The target was a NADAR domain-containing protein, or possibly one domain of it.

Target sequence: MEKFTFFYRSQSPFSQWYPSVFIVDGVEFNCAEQYMMFKKAQLFGDEEAASKIMQAPTPREQKARGRSVRGFDQALWEANCRQFVYDGNYAKFTQNPNLLKHLLKTKGTTLVEASPTDTIWGVGLAETDARIRYRKSWRGTNWLGEILTRLREDAQQKEEQPS

Starting antibody Fv, numbered sequentially along each chain: VH: QVQLVQSGAEVKKPGSSVKVSCKASGGSLSRYYYSWVRQAPGQGLEWMGGIFLELDITNYAQKFQGRVTITADESTSTAYMELSSLRSEDTAVYYCARREVYGKILGINYWGRGTLVTVSS VL: DIQMTQSPSTLSASVGDRVTITCRASEGAIILLAWYQQKPGKAPKLLIYKASNLQSGVPSRFSGSRSGTEFTLTISSLQPDDFATYYCQQAQFDPPTFGGGTKVEIK

In silico complex, binder last:
């Protein structure tokens, strides 16, 4: 029977909003949301939005700046956004050993974002909803949970094969 | 401009508890990470734990896990640290300290003046 | 937990000397490394944040640098006001941890 690790919102280390400092290509980020929104602005060539995202201190402000990115194209975003989320979280967890330990402790489970409202990144159900325990009953695709589950597996392989 | 005003010095007996308060002037307590750091006489700084109300995060150093409780009251802008089962080696100055969580300066830039807690029989 | 090993524990110096204090992390790529100055009977004062950035109001004779897991605080020309105890701290991983301190004394 498939086992789940549920998480929701910014108090969880698995949340895009959880405070975490990491560096990608020489650029410093203060949470995974900031990375995602910065990559969104870059994808659409909006340098002003990219700069404002990097100056925004909170994930709420960073997300708001990301919503106003000019030249947005849904199909192009959907083709790239999961890779951006993977790359940001990879840097977040591999550069923050305490967070990586949290992730590795979920071994043998599928991570699930128990968001009652997000049907793309989460499952559209709160953790308190009994239907969340059955994948067939989910109301969302759980893209964040699936990405983090894969990231855990990738990180476990590197821990077992250090070079 | 921000001031962290701590409660006064205390003398305690072994086995008792102490609760130190830290009142923040000017602004919401919940937007900042509040830490408790102690310093025994002639010793270095030791982080005990911290609280960030906005994300409902409370963290404790492993050494104090089970003896320390950190809480906060947004309505009075006051953070609290309670240390139980006091021993003579808990004699120290206890600082409250504040940092930003997401801002540009992520070091502790505001410190209380400290509260001396003396544990003697 | 991340251990911060600070050296030396005590340093004797004269006004005008160049002073170097080191701090080494036990593991991890630490970005949020801070340096604090503490004088007797006072709370610590933030000098350096993110390893190399001077806090507002800190004299330019103070500098910080990083090489791998090793961090350095340098005072280019020691002044009378600089005789104090100095601490490093990482604040990136929970729990935040301090180095053991370096007391800078008059030679």
């Amino acid at each position: 029977m498939e086992k789940f690790t549920f998480f929701y919102r910014s108090q969880s280390p698995f949340s895009q909003w959880y405070p975490s400092v990491f560096i990608v290509d020489g650029v410093e980020f203060n949470c995974a949301e900031q990375y995602m929104m910065f990559k969104k602005a870059q994808l659409f060539g909006d340098e002003e939005a990219a700069s404002k995202i990097m100056q925004a201190p909170t994930p709420r402000e960073q997300k708001a700046r990301g919503r106003s990115v000019r030249g947005f194209d849904q199909a192009l975003w959907e083709a790239n956004c999961r890779q951006f989320v993977y790359d940001g979280n990879y840097a977040k967890f591999t550069q923050n050993p305490n967070l990586l330990k949290h992730l590795l402790k979920t071994k043998g489970t599928t991570l699930v974002e128990a968001s009652p409202t997000d049907t793309i990144w989460g499952v559209g159900l709160a953790e308190t909803d009994a239907r969340i325990r059955y994948r067939k009953s989910w109301r969302g695709t759980n893209w964040l949970g699936e990405i983090l589950t894969r990231l855990r597996e990738d990180a476990q392989q590197k821990e077992e094969q250090p070079s | 401009q921000v001031q962290l005003v701590q409660s006064g010095a205390e003398v305690k007996k072994p086995g008792s508890s102490v609760k130190v308060s830290c009142k923040a002037s000017g602004g919401s307590l919940s937007r900042y990470y509040y830490s408790w750091v102690r310093q025994a006489p002639g010793q270095g700084l030791e982080w005990m734990g911290g609280i960030f109300l906005e994300l409902d995060i409370t963290n404790y150093a492993q050494k104090f896990q089970g003896r320390v409780t950190i809480t906060a009251d947004e309505s009075t802008s006051t953070a609290y640290m309670e240390l139980s089962s006091l021993r003579s080696e808990d004699t120290a100055v206890y600082y409250c300290a504040r940092r930003e969580v997401y801002g540009k300066i992520l070091g502790i830039n505001y410190w209380g003046r400290g509260t001396l807690v003396t544990v003697s029989s | 937990d991340i251990q911060m090993t600070q050296s030396p524990s005590t340093l004797s110096a004269s006004v005008g000397d160049r002073v170097t204090i080191t701090c080494r992390a036990s593991e991890g790529a630490i970005i949020l490394l801070a340096w604090y100055q503490q004088k007797p009977g006072k709370a610590p004062k933030l000098l350096i944040y993110k390893a190399s950035n001077l806090q507002s109001g800190v004299p330019s004779r103070f500098s910080g640098s990083r090489s791998g897991t090793e961090f350095t605080l340098t005072i280019s020309s020691l002044q009378p006001d600089d005789f104090a105890t100095y601490y490093c701290q990482q604040a990136q991983f929970d729990p935040p941890t301090f180095g053991g301190g370096t007391k800078v004394e008059i030679k």

All structures and binding effects described here were computed, and none was measured.

The first candidate changed VH leucine 55 to lysine, and computed binding went down. The leucine, in CDR-H2, had packed against Ser10 and Pro19 in the target's loops. The variant could not be placed reliably on the target, but burying a charge against a proline ring would plausibly be costly.

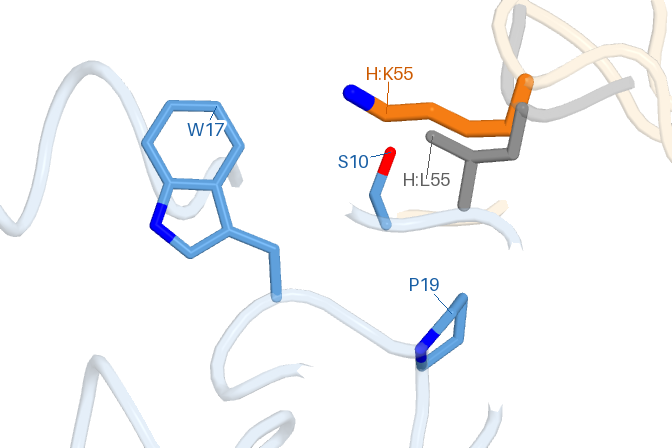
VH leucine 55 to lysine, laid onto the earlier pose near target Ser10, Trp17 and Pro19, with the old side chain gray, the new one orange and target residues blue. Dashes in these pictures mark polar contacts in a single prediction; some don't hold up in repeat predictions, and the text doesn't count them.

Changing VH leucine 55 to isoleucine and VH glycine 103 to serine was predicted to diminish binding. Isoleucine would branch closer to the backbone at the contact with target Ser10 and Pro19, while serine would stiffen CDR-H3 where glycine had grazed target Pro57. The resulting model was too uncertain to distinguish these effects.

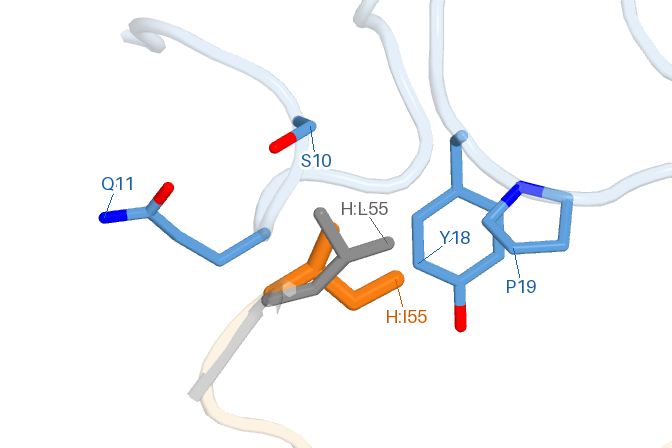
VH leucine 55 to isoleucine, laid onto the earlier pose beside target Ser10, Gln11, Tyr18 and Pro19.

With VH isoleucine 108 to leucine, VL isoleucine 31 to leucine and VL glutamine 92 to asparagine, computed binding went down. VH Ile108 had made no lasting contact, but VL Ile31 lay along the target strand of Val21, Phe22 and Ile23, and VL Gln92 hydrogen-bonded to target Asn96 and the Val21 backbone. No dependable pose emerged; altered packing or a shorter amide's limited reach could have been responsible.

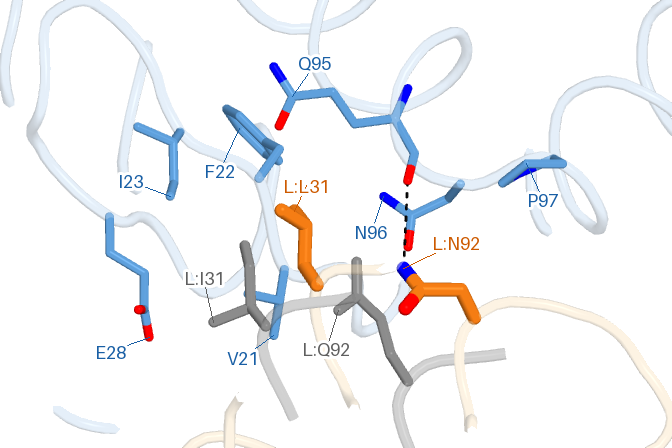
VL isoleucine 31 to leucine and glutamine 92 to asparagine, near target Val21, Phe22, Ile23 and Asn96.

The next candidate combined VH isoleucine 57 to arginine with VL phenylalanine 93 to methionine, which was predicted to diminish binding. The isoleucine had only brushed target Tyr18, whereas the phenylalanine, in CDR-L3, rested on target Gln95, Asn96 and Pro97. Either the bulky charge or the loss of a rigid ring might have mattered, but the new contacts were unresolved.

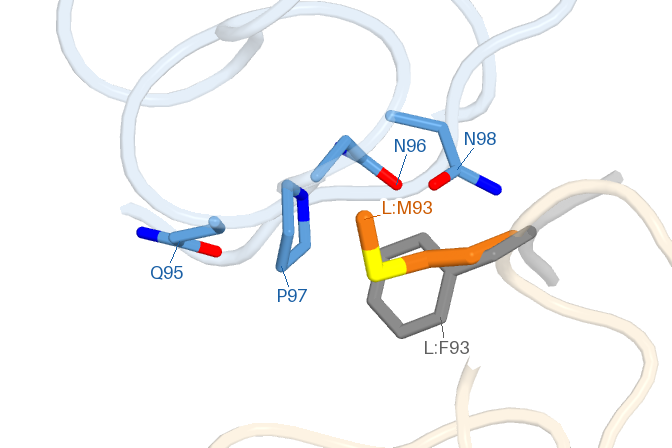
VL phenylalanine 93 to methionine, laid onto the earlier pose by target Gln95, Asn96, Pro97 and Asn98.

For VH leucine 55 to phenylalanine, VL phenylalanine 93 to tyrosine and VL aspartate 94 to serine together, computed binding went down. VL Asp94 had hydrogen-bonded to target Asn98 through its backbone, which serine could in principle also do. The other changes enlarged side chains already pressed against the target, though without a trustworthy pose crowding remained conjecture.

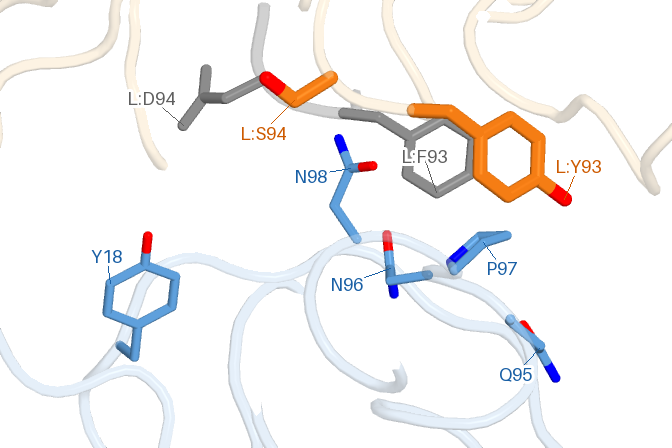
VL phenylalanine 93 to tyrosine and aspartate 94 to serine, near target Tyr18, Gln95, Pro97 and Asn98.

Pairing VH leucine 55 to isoleucine with VH aspartate 56 to isoleucine was predicted to diminish binding. The aspartate had scarcely reached target Gln11, and the variant's placement was uncertain. Both candidates carrying VH Ile55 had now lost, hinting at a poor fit against target Ser10 and Pro19, although that change was never tested alone.

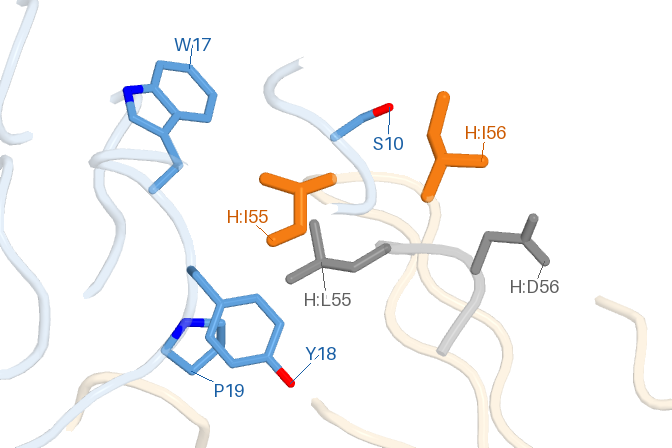
VH leucine 55 to isoleucine and aspartate 56 to isoleucine, near target Ser10, Trp17, Tyr18 and Pro19.

When VH tyrosine 102 was changed to phenylalanine, computed binding went up, and this candidate became the incumbent. The CDR-H3 ring still packed against target Pro19, Asn30, Pro57, Thr58 and Pro59, and its backbone still hydrogen-bonded to Asn30. The hydroxyl's bond to the target Trp17 backbone disappeared, while VH Ile57 settled against target Tyr18. This proline-rich site apparently valued the nonpolar ring, and the hydroxyl's bond may not have repaid the cost of shedding water.

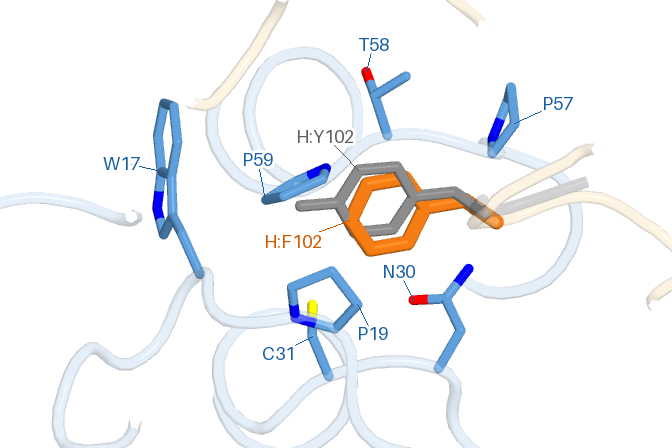
VH tyrosine 102 to phenylalanine among target Trp17, Pro19, Asn30, Pro57, Thr58 and Pro59.

On this background, VH isoleucine 57 to glutamine with VH leucine 106 to isoleucine was predicted to diminish binding sharply. VH Ile57 now packed against target Gln11, Tyr18 and Pro19, whereas VH Leu106 only skimmed target Val21. Making the better-packed residue polar seemed the likelier cause, but the changes came together and gave no reliable structure.

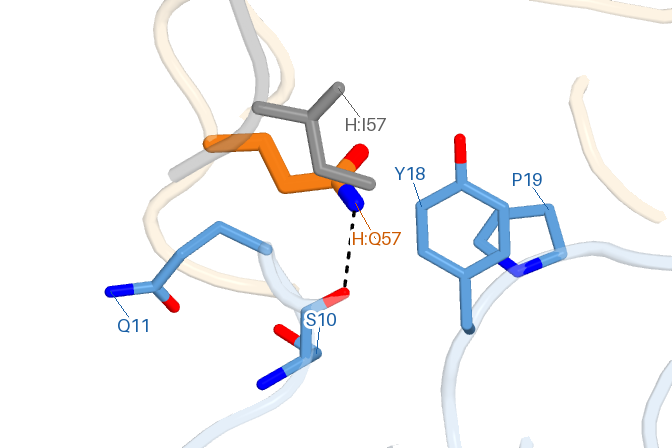
VH isoleucine 57 to glutamine beside target Ser10, Gln11, Tyr18 and Pro19.

VL glutamine 92 to glutamate, tried alone, sent computed binding down. In the incumbent, the glutamine hydrogen-bonded to target Asn96 and the Gln95 backbone. Glutamate has nearly the same shape but is charged and cannot donate a hydrogen bond, a plausible explanation that the ill-defined model could not confirm.

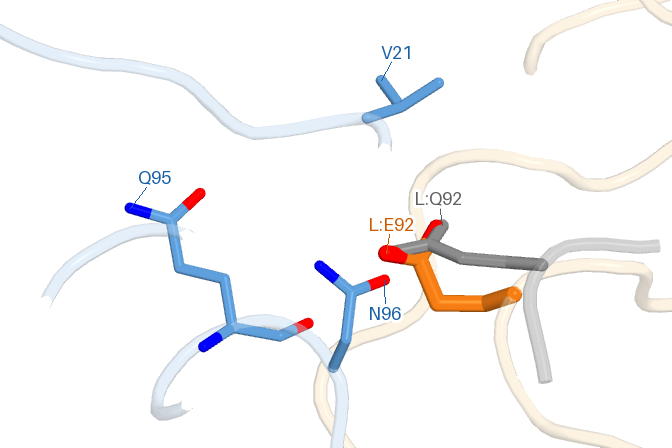
VL glutamine 92 to glutamate, laid onto the earlier pose near target Val21, Gln95 and Asn96.

VL phenylalanine 93 to tyrosine and VL aspartate 94 to serine returned without the accompanying VH change, and computed binding went down steeply. The phenylalanine had covered target Gln95 through Asn98, while the aspartate lay just within reach of target Tyr18 and Asn98. The pair was therefore unfavorable in itself, though the unresolved pose left open whether the added hydroxyl or the lost carboxylate mattered more.

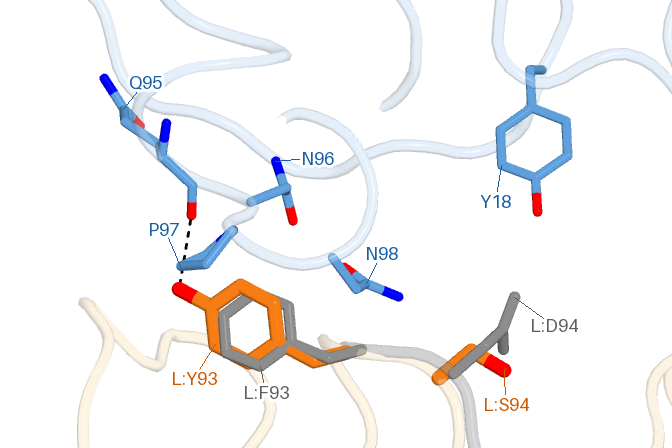
VL phenylalanine 93 to tyrosine and aspartate 94 to serine, alongside target Tyr18 and Gln95 through Asn98.

VH leucine 55 to histidine with VL phenylalanine 93 to isoleucine was predicted to boost binding, and both changes passed into the incumbent. The leucine had packed on target Ser10 and Pro19 and bonded to Ser10 through its backbone; histidine made that bond with its side chain and packed on Ser10 and target Trp17. A compact polar ring plausibly suited this serine and tryptophan surface. VL Ile93 kept target Pro97 and Asn98 but released Gln95 and Asn96. Neither change could be credited separately.

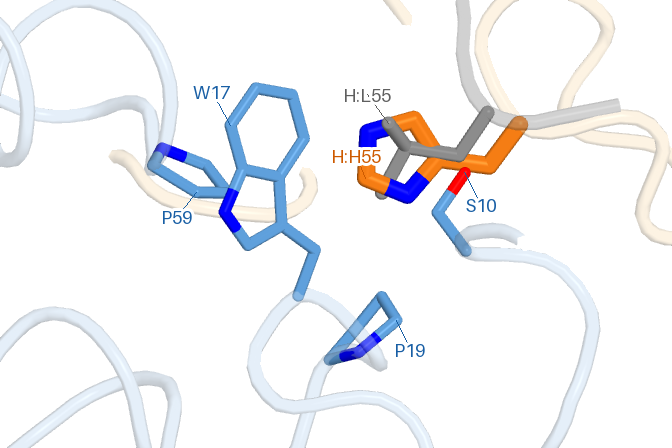
VH leucine 55 to histidine near target Ser10, Trp17, Pro19 and Pro59.

Retested in the new incumbent, VL glutamine 92 to glutamate was predicted to diminish binding greatly. The glutamine had retained its hydrogen bond to target Asn96, and the variant again lacked a credible pose. Losses on both backgrounds suggested that this site preferred a neutral amide to a carboxylate.

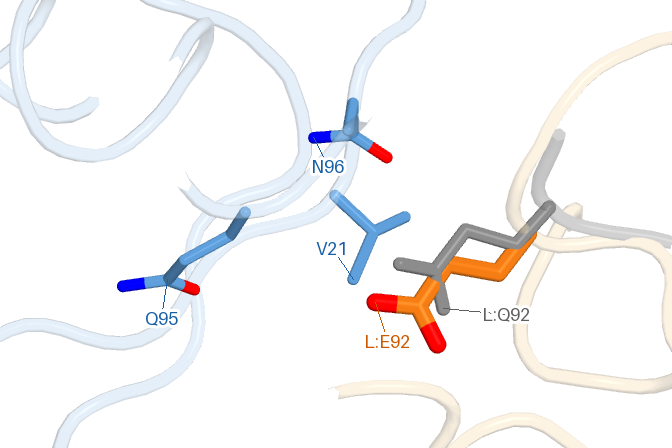
VL glutamine 92 to glutamate, overlaid on the earlier pose with target Val21, Gln95 and Asn96.

The following candidate brought together VH leucine 29 to phenylalanine, VL alanine 29 to asparagine and VL proline 95 to glycine. Computed binding went up substantially, and all three were carried forward. VH position 29 had no persistent target contact before or after. Where the CDR-L1 alanine had grazed target Gln95, asparagine packed against it and hydrogen-bonded to the target Thr94 backbone. VL Gly95 formed a backbone hydrogen bond to target Asn98, perhaps because glycine offers the amide hydrogen and flexibility that proline lacks.

Nearby, VL Ile2 and Ile30 gained packing on target Pro97, and VL Gln92 on target Asn96, while VL Ile93 left target Pro97 and Asn98. The gain may have reflected this broader resettling of VL, and no single change was isolated.

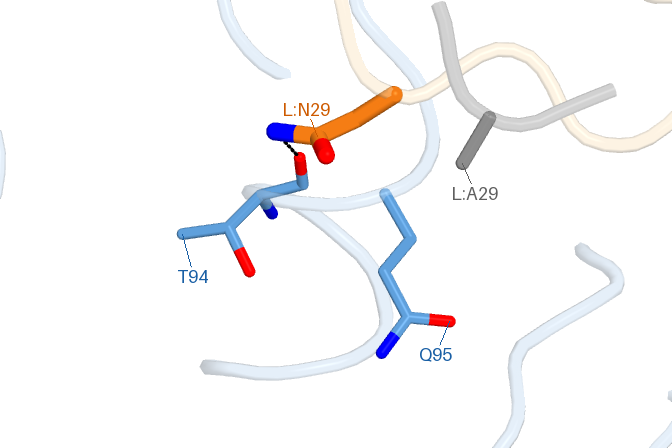
VL alanine 29 to asparagine beside target Thr94 and Gln95.

Changing VL glycine 28 to glutamate left computed binding essentially level, so the incumbent stayed. Both residues made only glancing contact with target Pro97, suggesting that the new charge faced solvent.

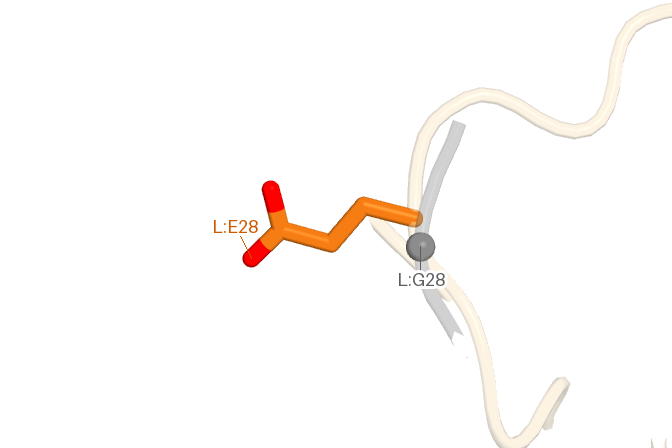
VL glycine 28 to glutamate, with no target residue close enough to be drawn.

With VH phenylalanine 102 to valine, VL isoleucine 31 to threonine and VL glutamine 92 to proline, computed binding went far down. These changes removed the ring among target Pro19, Pro57 and Pro59, added polarity against the target strand from Val21 to Ile23, and replaced a glutamine that packed on target Asn96 and Asn98 and bonded to the latter's backbone. Any could have hurt, and no convincing complex was obtained.

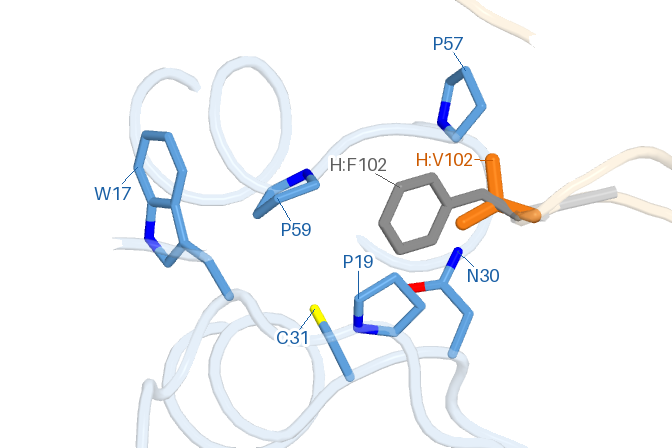
VH phenylalanine 102 to valine among target Trp17, Pro19, Asn30, Pro57 and Pro59.

VH leucine 106 to threonine was predicted to leave binding about the same and was not retained. The leucine's marginal contact with target Val21 vanished, as did the packing of VL Asn29 on target Gln95 and VL Ile93 on target Tyr18. The contacts did not explain why these losses cost so little.

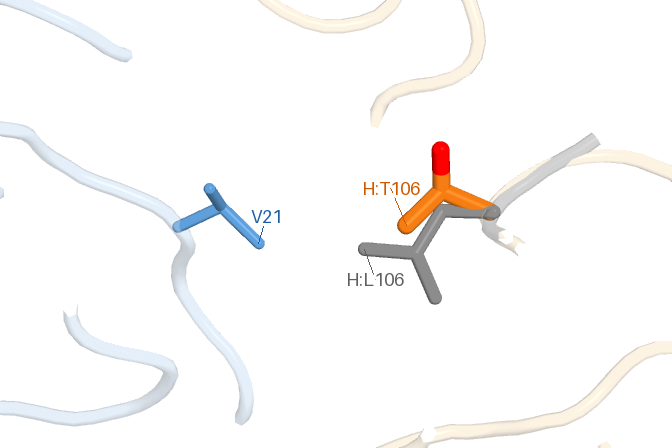
VH leucine 106 to threonine near target Val21.

Together, VH isoleucine 57 to phenylalanine and VH phenylalanine 102 to leucine were predicted to diminish binding severely. Both original residues had packed against target Pro19. A ring might have crowded target Gln11 and Tyr18, or leucine might have underfilled the space by target Asn30, Pro57 and Pro59; the uncertain model settled neither possibility.

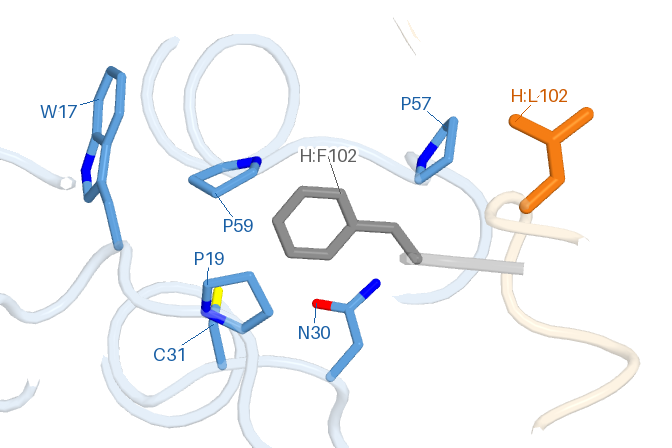
VH phenylalanine 102 to leucine, laid onto the earlier pose near target Trp17, Pro19, Asn30, Pro57 and Pro59.

The best design was the remaining incumbent, which carried VH Phe29, His55 and Phe102 with VL Asn29, Ile93 and Gly95. Its computed binding was far above that of the starting antibody, and its interface was modelled with confidence.

Final design: VH: QVQLVQSGAEVKKPGSSVKVSCKASGGSFSRYYYSWVRQAPGQGLEWMGGIFLEHDITNYAQKFQGRVTITADESTSTAYMELSSLRSEDTAVYYCARREVFGKILGINYWGRGTLVTVSS VL: DIQMTQSPSTLSASVGDRVTITCRASEGNIILLAWYQQKPGKAPKLLIYKASNLQSGVPSRFSGSRSGTEFTLTISSLQPDDFATYYCQQAQIDGPTFGGGTKVEIK

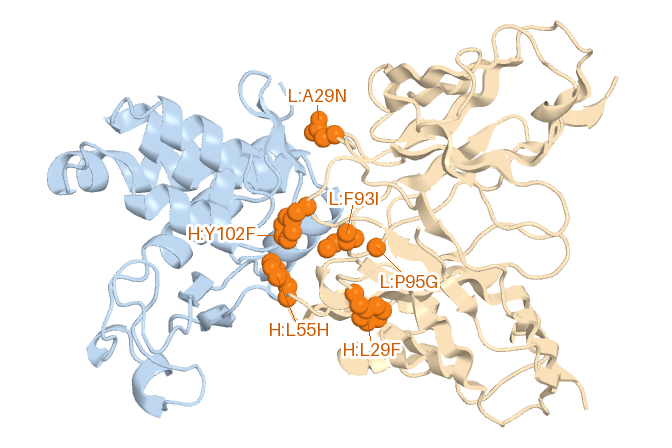
The whole final complex, with the target pale blue, the binder pale orange and side chains that differ from the start as orange spheres.

Overall, the predictions favored close, largely nonpolar packing around target Pro19, supplied by VH Phe52, Ile57, Val101 and Phe102 and by VL Ile93. Phenylalanine at VH 102, also reaching target Pro57 and Pro59, was the only gain traced to a single change. The best design placed a compact polar ring, VH His55, against target Ser10 and Trp17, and the aliphatic VL Ile31 and Leu32 on the strand at target Val21.

Along target Thr94 to Asn98, the predictions favored neutral hydrogen-bonding groups, namely the amides of VL Asn29 and Gln92 and the backbone of VL Gly95, with VL Ile2 and Ile30 covering target Pro97. Salt bridges joined VL Lys50 to target Glu28 and VL Glu27 to target Lys101, though neither was tested. VL 28 and VH 106 tolerated the substitutions tried.

The clearest choices to avoid were lysine at VH 55 and glutamate at VL 92. On weaker evidence from combined changes, the predictions also argued against aliphatic residues at VH 102, replacing the isoleucines at VH 57 or VL 31, and pairing VL Tyr93 with VL Ser94.